Recognition of a Clostridium phage tail assembly chaperone by a minibinder

The target is a phage tail assembly chaperone from Clostridium, or possibly one domain of it. Its site spans helices and strands, and combines nonpolar side chains, charged groups and accessible backbone.

Target sequence: MNIVEKLMKLDKGTLEIPSKEITMKLAKLKGEEVTFRCKAIDPERMSEIQEESFEIVDGNMKIVNTFKMKALMITESCDDVFKNADLLKHFKAPSPIELMKEIMLNGEIDDLNEVVQAVNGYEKDLKKKNK

Starting binder, 82 residues: SSDAIILLRFYLDKKLPKFKVFDEEAFQVLKSLLEQMKEEFPFNKDDLQENIDWLKRQKGTDHIKEIKKRLEELIERVEENN

In silico complex, binder last:
């Protein structure tokens, strides 16, 4: 059965947004365990995030801000935490990115990013399967 | 799962093909991405630097498709080694 035939058998309402959970011990919370629910980001929004990661400095030079991409992907994928209005108010964080930086170390941000990339289809081990 | 590789693929697919001539703007973006990859993938540092030097020599040319193909192959080598 080809992809067209398989898709014709599906009802649009049966498509689900992929998600994955990760439980982490956060050093700034004295090692308390926090569970992040990471949801796949809409492809159009992902394109906007990637576009926003290109910045013009001095008019003649563009700087690529990979931290901004990582931060936007994390805070939009894990919006239960980073877009929670009560948490933003509690930490007096002016944005989800500032909340993330407030509660996480850079290495913890990198660990969370691995899960966020995977749930969005940027899997690290894809080359191993194809060889 | 490298942020720099994700952004490089995005640029190669969505932005680079819009240039008729490979100019300073495109070079600076690609250089910035490859410099970040040198930090992330030290094993590939020499290959990445060689490609930065090669890209600099392409300024002013219309070799857009060749640049795209070469950098796609570079990404594959970096991912294979890591």
């Amino acid at each position: 059965m080809n992809i067209v035939e398989k898709l014709m058998k599906l009802d649009k309402g049966t498509l689900e947004i992929p998600s994955k959970e990760i439980t982490m011990k956060l050093a700034k919370l004295k090692g308390e365990e926090v569970t992040f629910r990471c949801k796949a980001i809409d492809p159009e929004r992902m394109s906007e995030i990637q576009e926003e990661s290109f910045e013009i400095v001095d008019g003649n030079m563009k700087i690529v801000n990979t931290f901004k991409m990582k931060a936007l992907m994390i805070t939009e994928s894990c919006d239960d935490v980073f877009k929670n209005a009560d948490l933003l108010k509690h930490f007096k964080a002016p944005s989800p990115i500032e909340l993330m930086k407030e509660i996480m170390l850079n290495g913890e941000i990198d660990d969370l990013n691995e899960v966020v990339q995977a749930v969005n289809g940027y899997e690290k081990d894809l080359k191993k399967k194809n060889k | 799962s490298s942020d720099a590789i994700i952004l490089l693929r995005f640029y190669l697919d969505k932005k680079l093909p819009k240039f008729k001539v490979f100019d300073e703007e495109a070079f600076q973006v690609l250089k910035s991405l490859l410099e970040q990859m040198k930090e992330e993938f030290p094993f590939n540092k020499d290959d990445l630097q060689e490609n930065i030097d090669w890209l600099k020599r392409q300024k002013g040319t219309d070799h857009i498709k060749e640049i795209k193909k070469r950098l796609e192959e570079l990404i594959e080598r970096v991912e294979e080694n890591n």

The binder's first helix lies against target Phe54, Thr66 and Met69, and its second runs past the strand bearing target Val64. All structures and changes in binding described here are predictions, not measurements. Each candidate is made from and compared with the reference, the best design so far.

1. By the model's reckoning, Ser32Ile gives a far weaker binder than the reference. Binder Ser32, in the second helix, hydrogen-bonds to the backbone of target Val64, whereas the candidate cannot be placed reliably. Replacing the hydroxyl with branched hydrocarbon removes that bond and may crowd the strand.

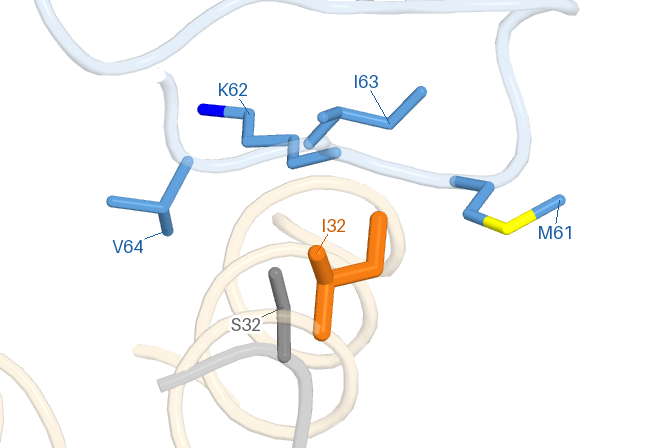
Ser32Ile is laid onto the reference pose near target Lys62, Ile63 and Val64, with the old side chain gray, the new one orange and target residues blue. These views use one predicted model apiece and draw its polar contacts as dashes; the text follows the consensus of the predictions, so the two can differ.

2. The Ala4Gly candidate shows much poorer predicted binding. Binder Ala4 only grazes target Thr66, so contacts do not explain why no dependable complex emerges. Glycine's flexibility may destabilize the first helix.

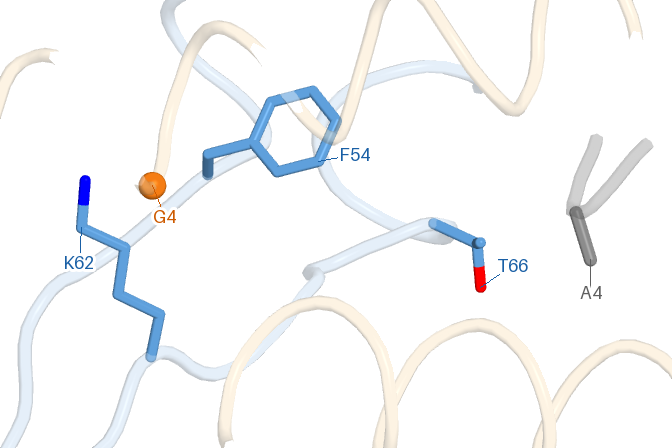
Ala4Gly is overlaid on the reference pose with target Phe54, Lys62 and Thr66.

3. With Asp3Trp, the modelled interaction is greatly weakened. Binder Asp3, early in the first helix, rests against target Thr66 and Met69 and hydrogen-bonds to Asn113 and Gln117. The candidate's placement is uncertain, perhaps because an indole is too large here.

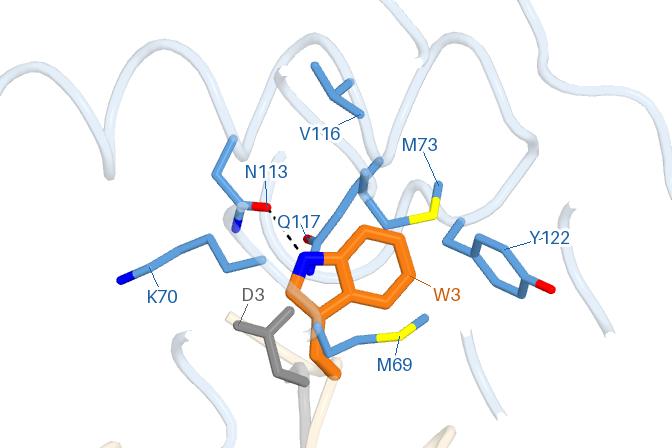
Asp3Trp is shown with target Met69, Lys70, Asn113 and Gln117.

4. In silico, the affinity of Phe10His/Leu33Met is on par with the reference. In the first helix, binder Phe10 lies against target Gln50, Glu51 and Phe54; histidine still meets Gln50 and Phe54, and hydrogen-bonds to Gln50 and Glu51. In the second, Met33 keeps leucine's contact with target Val64 and adds Phe54, which binder Lys15 also reaches. The new contacts bring no net gain, and neither substitution is kept.

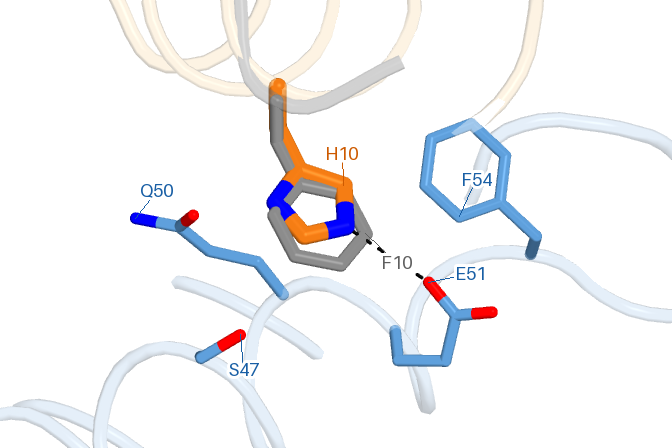
Phe10His is shown with target Ser47, Gln50, Glu51 and Phe54.

5. Once Val29Thr/Leu33Ile is made, the binder is expected to grip far more loosely. In the second helix, Val29 touches target Phe54 and Leu33 touches Val64, but the candidate has no well-defined binding mode. Added polarity at position 29 or branching near the backbone at 33 could be responsible.

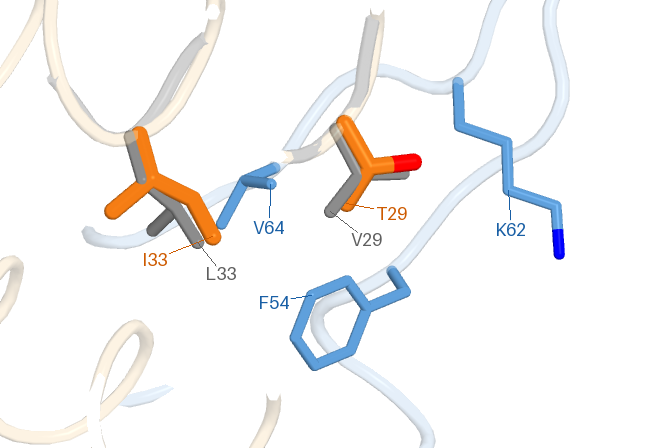
Val29Thr/Leu33Ile is superimposed on the reference pose beside target Phe54, Lys62 and Val64.

6. The model rates Asp3Phe/Leu33Ile a weaker binder than the reference. Phenylalanine cannot reproduce aspartate's hydrogen bonds to target Asn113 and Gln117, and isoleucine reshapes the side chain facing Val64. The complex is uncertain, and the two effects cannot be separated.

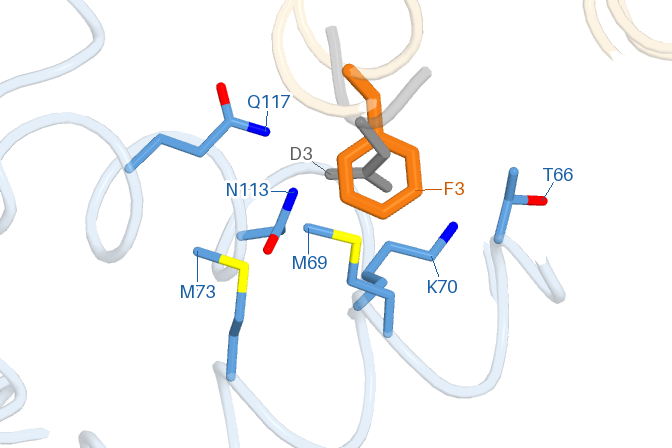
Asp3Phe appears with target Thr66, Met69, Asn113 and Gln117.

7. The Ser1Gly candidate shows better predicted binding. The backbone of binder Ser1, in the terminal loop, hydrogen-bonds to target Gln117; glycine bonds to both Gln117 and Glu114. Its conformational freedom probably lets the chain end reach the second partner. This candidate becomes the reference.

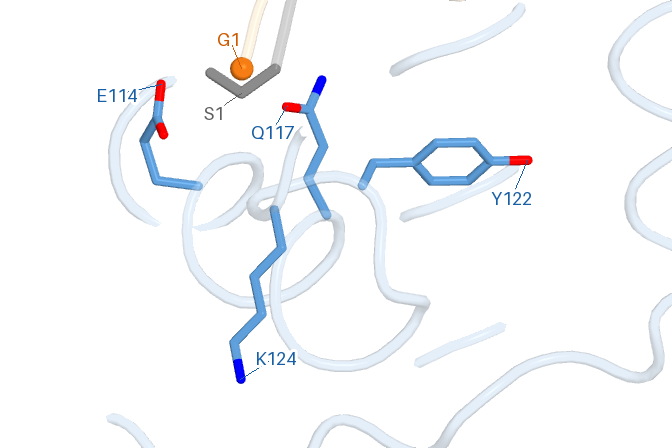
Ser1Gly is shown with target Glu114, Gln117, Tyr122 and Lys124.

8. With Gln36Tyr, the computed interaction is greatly weakened. Binder Gln36, in the second helix, hydrogen-bonds to target Thr66 and the backbone of Val64. Tyrosine yields no trustworthy arrangement, plausibly because a rigid phenol cannot serve both partners as the flexible amide side chain does.

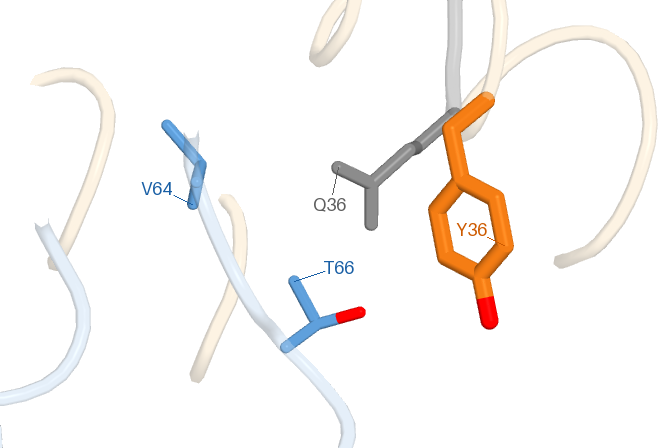
Gln36Tyr is laid onto the reference pose beside target Val64 and Thr66.

9. In silico, the affinity of Leu7Ile/Leu33Arg declines sharply. Binder Leu7, in the first helix, nestles among target Gln50, Ser53, Phe54, Val64, Thr66 and Met69, while Leu33 also meets Val64. The candidate finds no convincing fit, which may reflect the altered branching, a charge in nonpolar surroundings, or both.

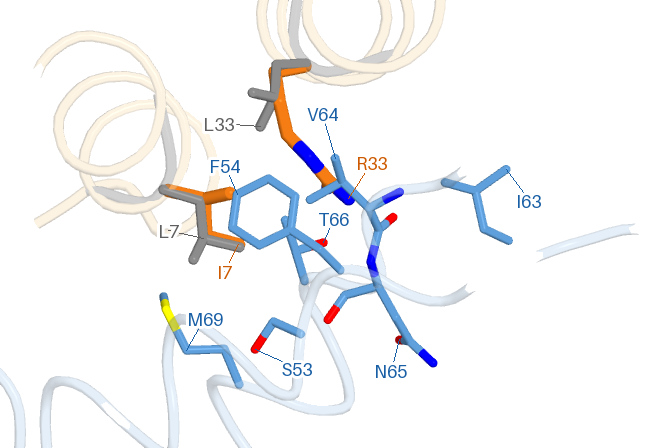
Leu7Ile/Leu33Arg is overlaid on the reference pose with target Phe54, Val64, Thr66 and Met69.

10. Once Leu33Phe is made, the binder is predicted to hold the target far more loosely. Leucine contacts target Val64, whereas phenylalanine leaves the binder's position in doubt. Both are hydrophobic, so size and shape seem to matter here.

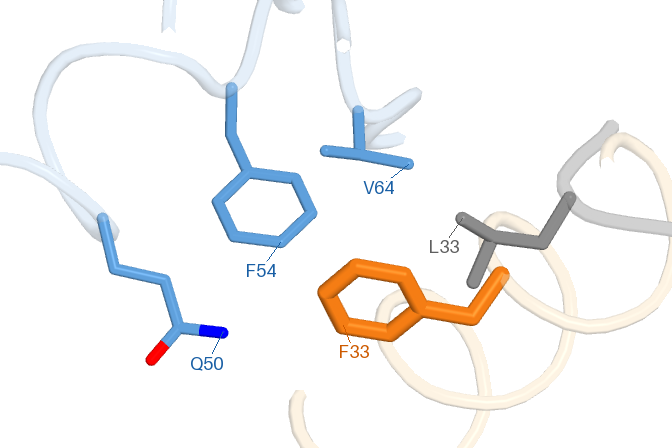
Leu33Phe appears with target Gln50, Phe54 and Val64.

11. By the model's reckoning, Ser2Asn/Leu7Met is a far weaker binder. Loop residue Asn2 brushes target Gln117, as serine does, and also Glu123. Met7 retains leucine's partners except target Thr66. Binder Asp3 gains contact with target Lys70, but Gly1 loses its hydrogen bonds to Glu114 and Gln117. That loss may explain the decline, though either substitution could cause it.

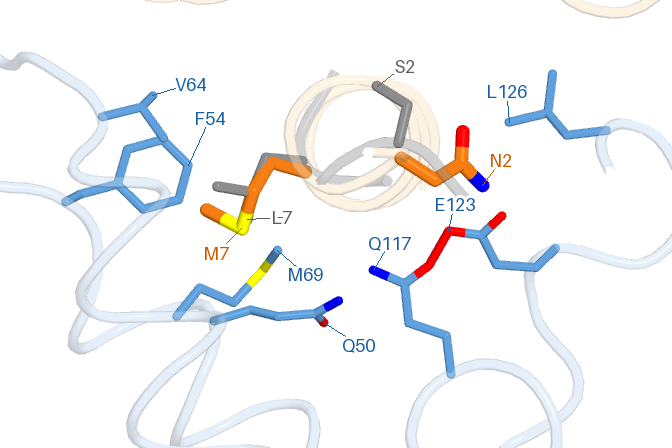
Ser2Asn/Leu7Met is shown with target Phe54, Val64, Met69, Gln117 and Glu123.

12. The Val29Asp/Arg57Lys candidate shows better computed binding. Like valine in the reference, Asp29 lies against target Phe54 and Lys62, and it adds a salt bridge to Lys62. Binder Lys15 no longer sits near that like charge and reaches Phe54, while Ser32 gains packing and recovers its hydrogen bond with target Val64. Binder Leu7 and Gln28 lose contact with target Val64 and Met61, respectively. Position 57, in the third helix, has no lasting target contact before or after, so the salt bridge is the likelier cause, although it is not tested alone. Both substitutions are carried forward.

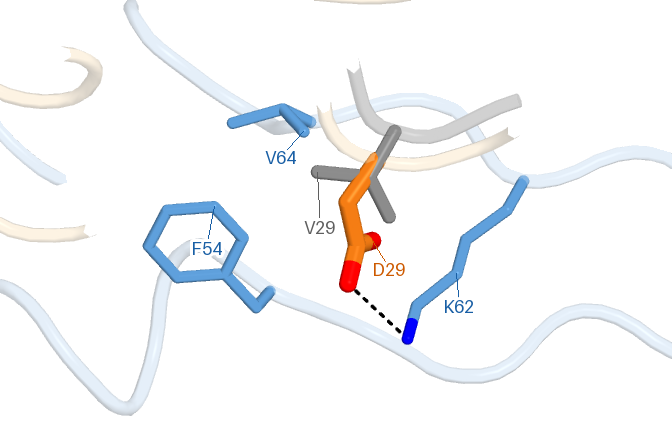
Val29Asp is shown with target Phe54, Lys62 and Val64.

13. With Gly1Ser, the predicted interaction is weakened. The terminal hydrogen bonds to target Glu114 and Gln117 disappear, and the binder shifts. Its Leu7 trades target Thr66 for Ile63, its Tyr11 and Lys15 reach Met61, and its Asp29 no longer rests on Phe54 and Lys62. The reversion supports a role for glycine in anchoring the chain end.

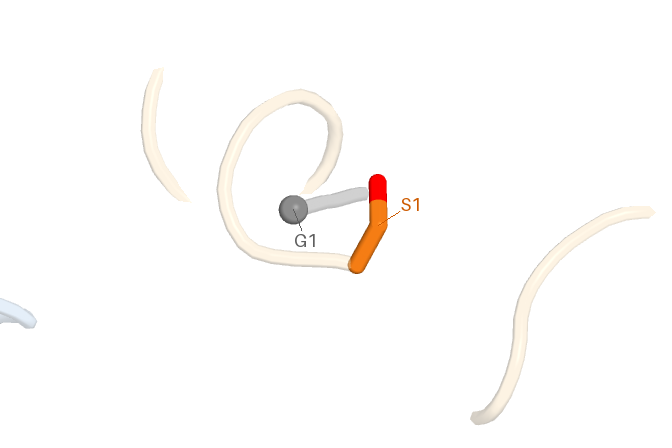
Gly1Ser is shown with the old binder laid onto the new pose and no target residue near enough to draw.

14. In silico, the affinity of Phe10Tyr falls far below that of the reference. Binder Phe10 contacts target Ser47, Gln50, Glu51 and Phe54, but the candidate gives no reliable complex. These contacts do not explain so large a cost for one hydroxyl.

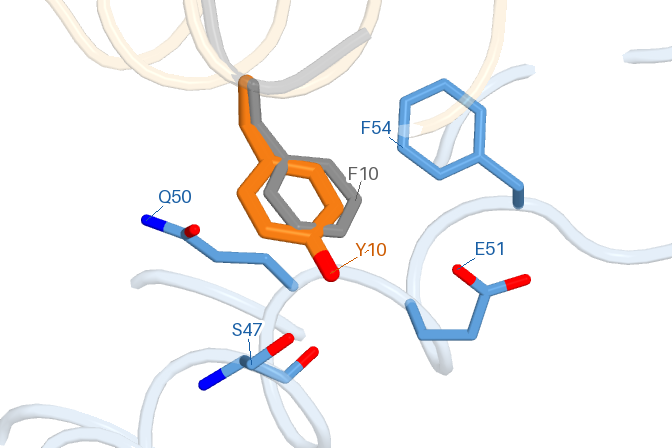
Phe10Tyr is superimposed on the reference pose with target Ser47, Gln50, Glu51 and Phe54.

15. Once Gly1Ser/Gln36Tyr is made, the binder is expected to grip far more loosely. The replaced residues hydrogen-bond to target Glu114 and Gln117 from position 1, and to Val64 and Thr66 from position 36; the candidate's placement is unresolved. Each substitution is also unfavorable alone.

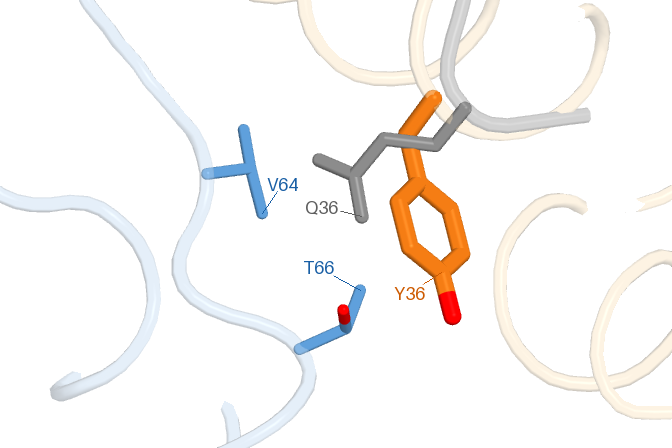
Gln36Tyr, from the double substitution, is overlaid on the reference pose beside target Val64 and Thr66.

16. The model rates Asp3Val/Phe10Tyr a stronger binder than the reference. Val3 gives up hydrogen bonds to target Asn113 and Gln117, keeps Thr66 and Met69, and adds Lys70. Tyr10 leaves target Ser47, retains Gln50, Glu51 and Phe54, and hydrogen-bonds to Glu51. Binder Lys15 and Glu25 gain packing against target Glu51 and Lys62, respectively, while Ile6 loses Met69. Since Phe10Tyr alone fares poorly, valine may let the first helix settle so that the hydroxyl finds a partner, but Asp3Val is never tested alone. Both are kept.

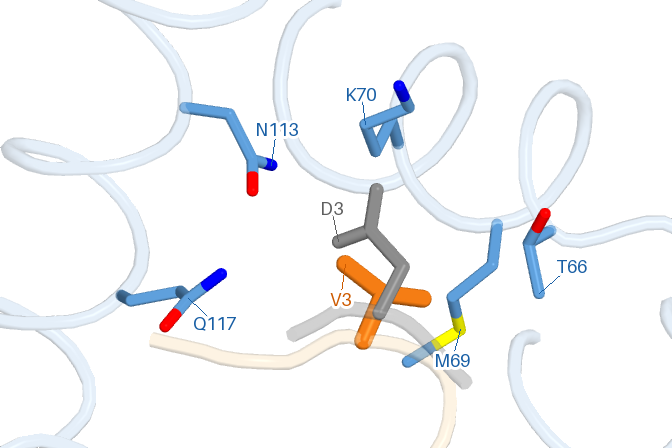
Asp3Val is shown with target Thr66, Met69, Lys70, Asn113 and Gln117.

The best design is Ser1Gly/Asp3Val/Phe10Tyr/Val29Asp/Arg57Lys. It is predicted to bind far better than the starting binder, with a confidently modelled interface.

Final sequence: GSVAIILLRYYLDKKLPKFKVFDEEAFQDLKSLLEQMKEEFPFNKDDLQENIDWLKKQKGTDHIKEIKKRLEELIERVEENN

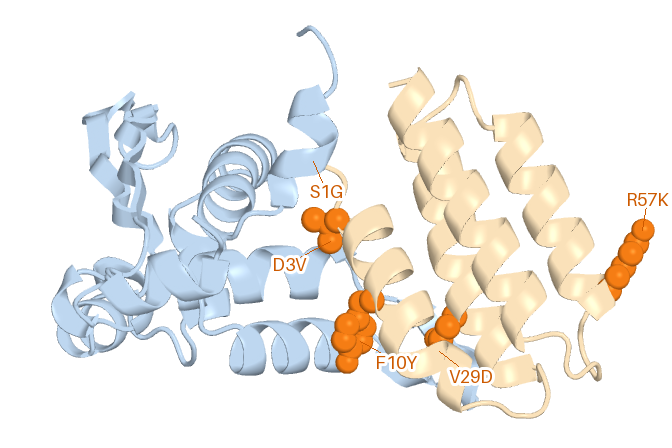
The final complex is shown with the target pale blue, the binder pale orange and side chains that differ from the start as orange spheres.

The predictions favor a closely fitted nonpolar center, with binder Leu7, Tyr11 and Leu33 around target Phe54, and Ile6 against target Gln117 and Tyr122. Leucine is the safest choice at binder positions 7 and 33. At 33, methionine is tolerated alongside His10 and phenylalanine is disfavored; the other replacements at these positions fare poorly but are tested only in pairs.

Around that center, the predictions favor matched polar groups: binder Gly1 for backbone bonds to target Glu114 and Gln117, Lys15 opposite Glu51, Asp29 opposite Lys62, and the small hydroxyl of Ser32 and amide of Gln36 facing the Val64 backbone. Compact Val3 and aromatic Tyr10 are favored together. The changes to avoid in the binder are aromatic rings at position 3, glycine at helical position 4, isoleucine at 32, tyrosine at 36, and tyrosine at 10 while Asp3 remains.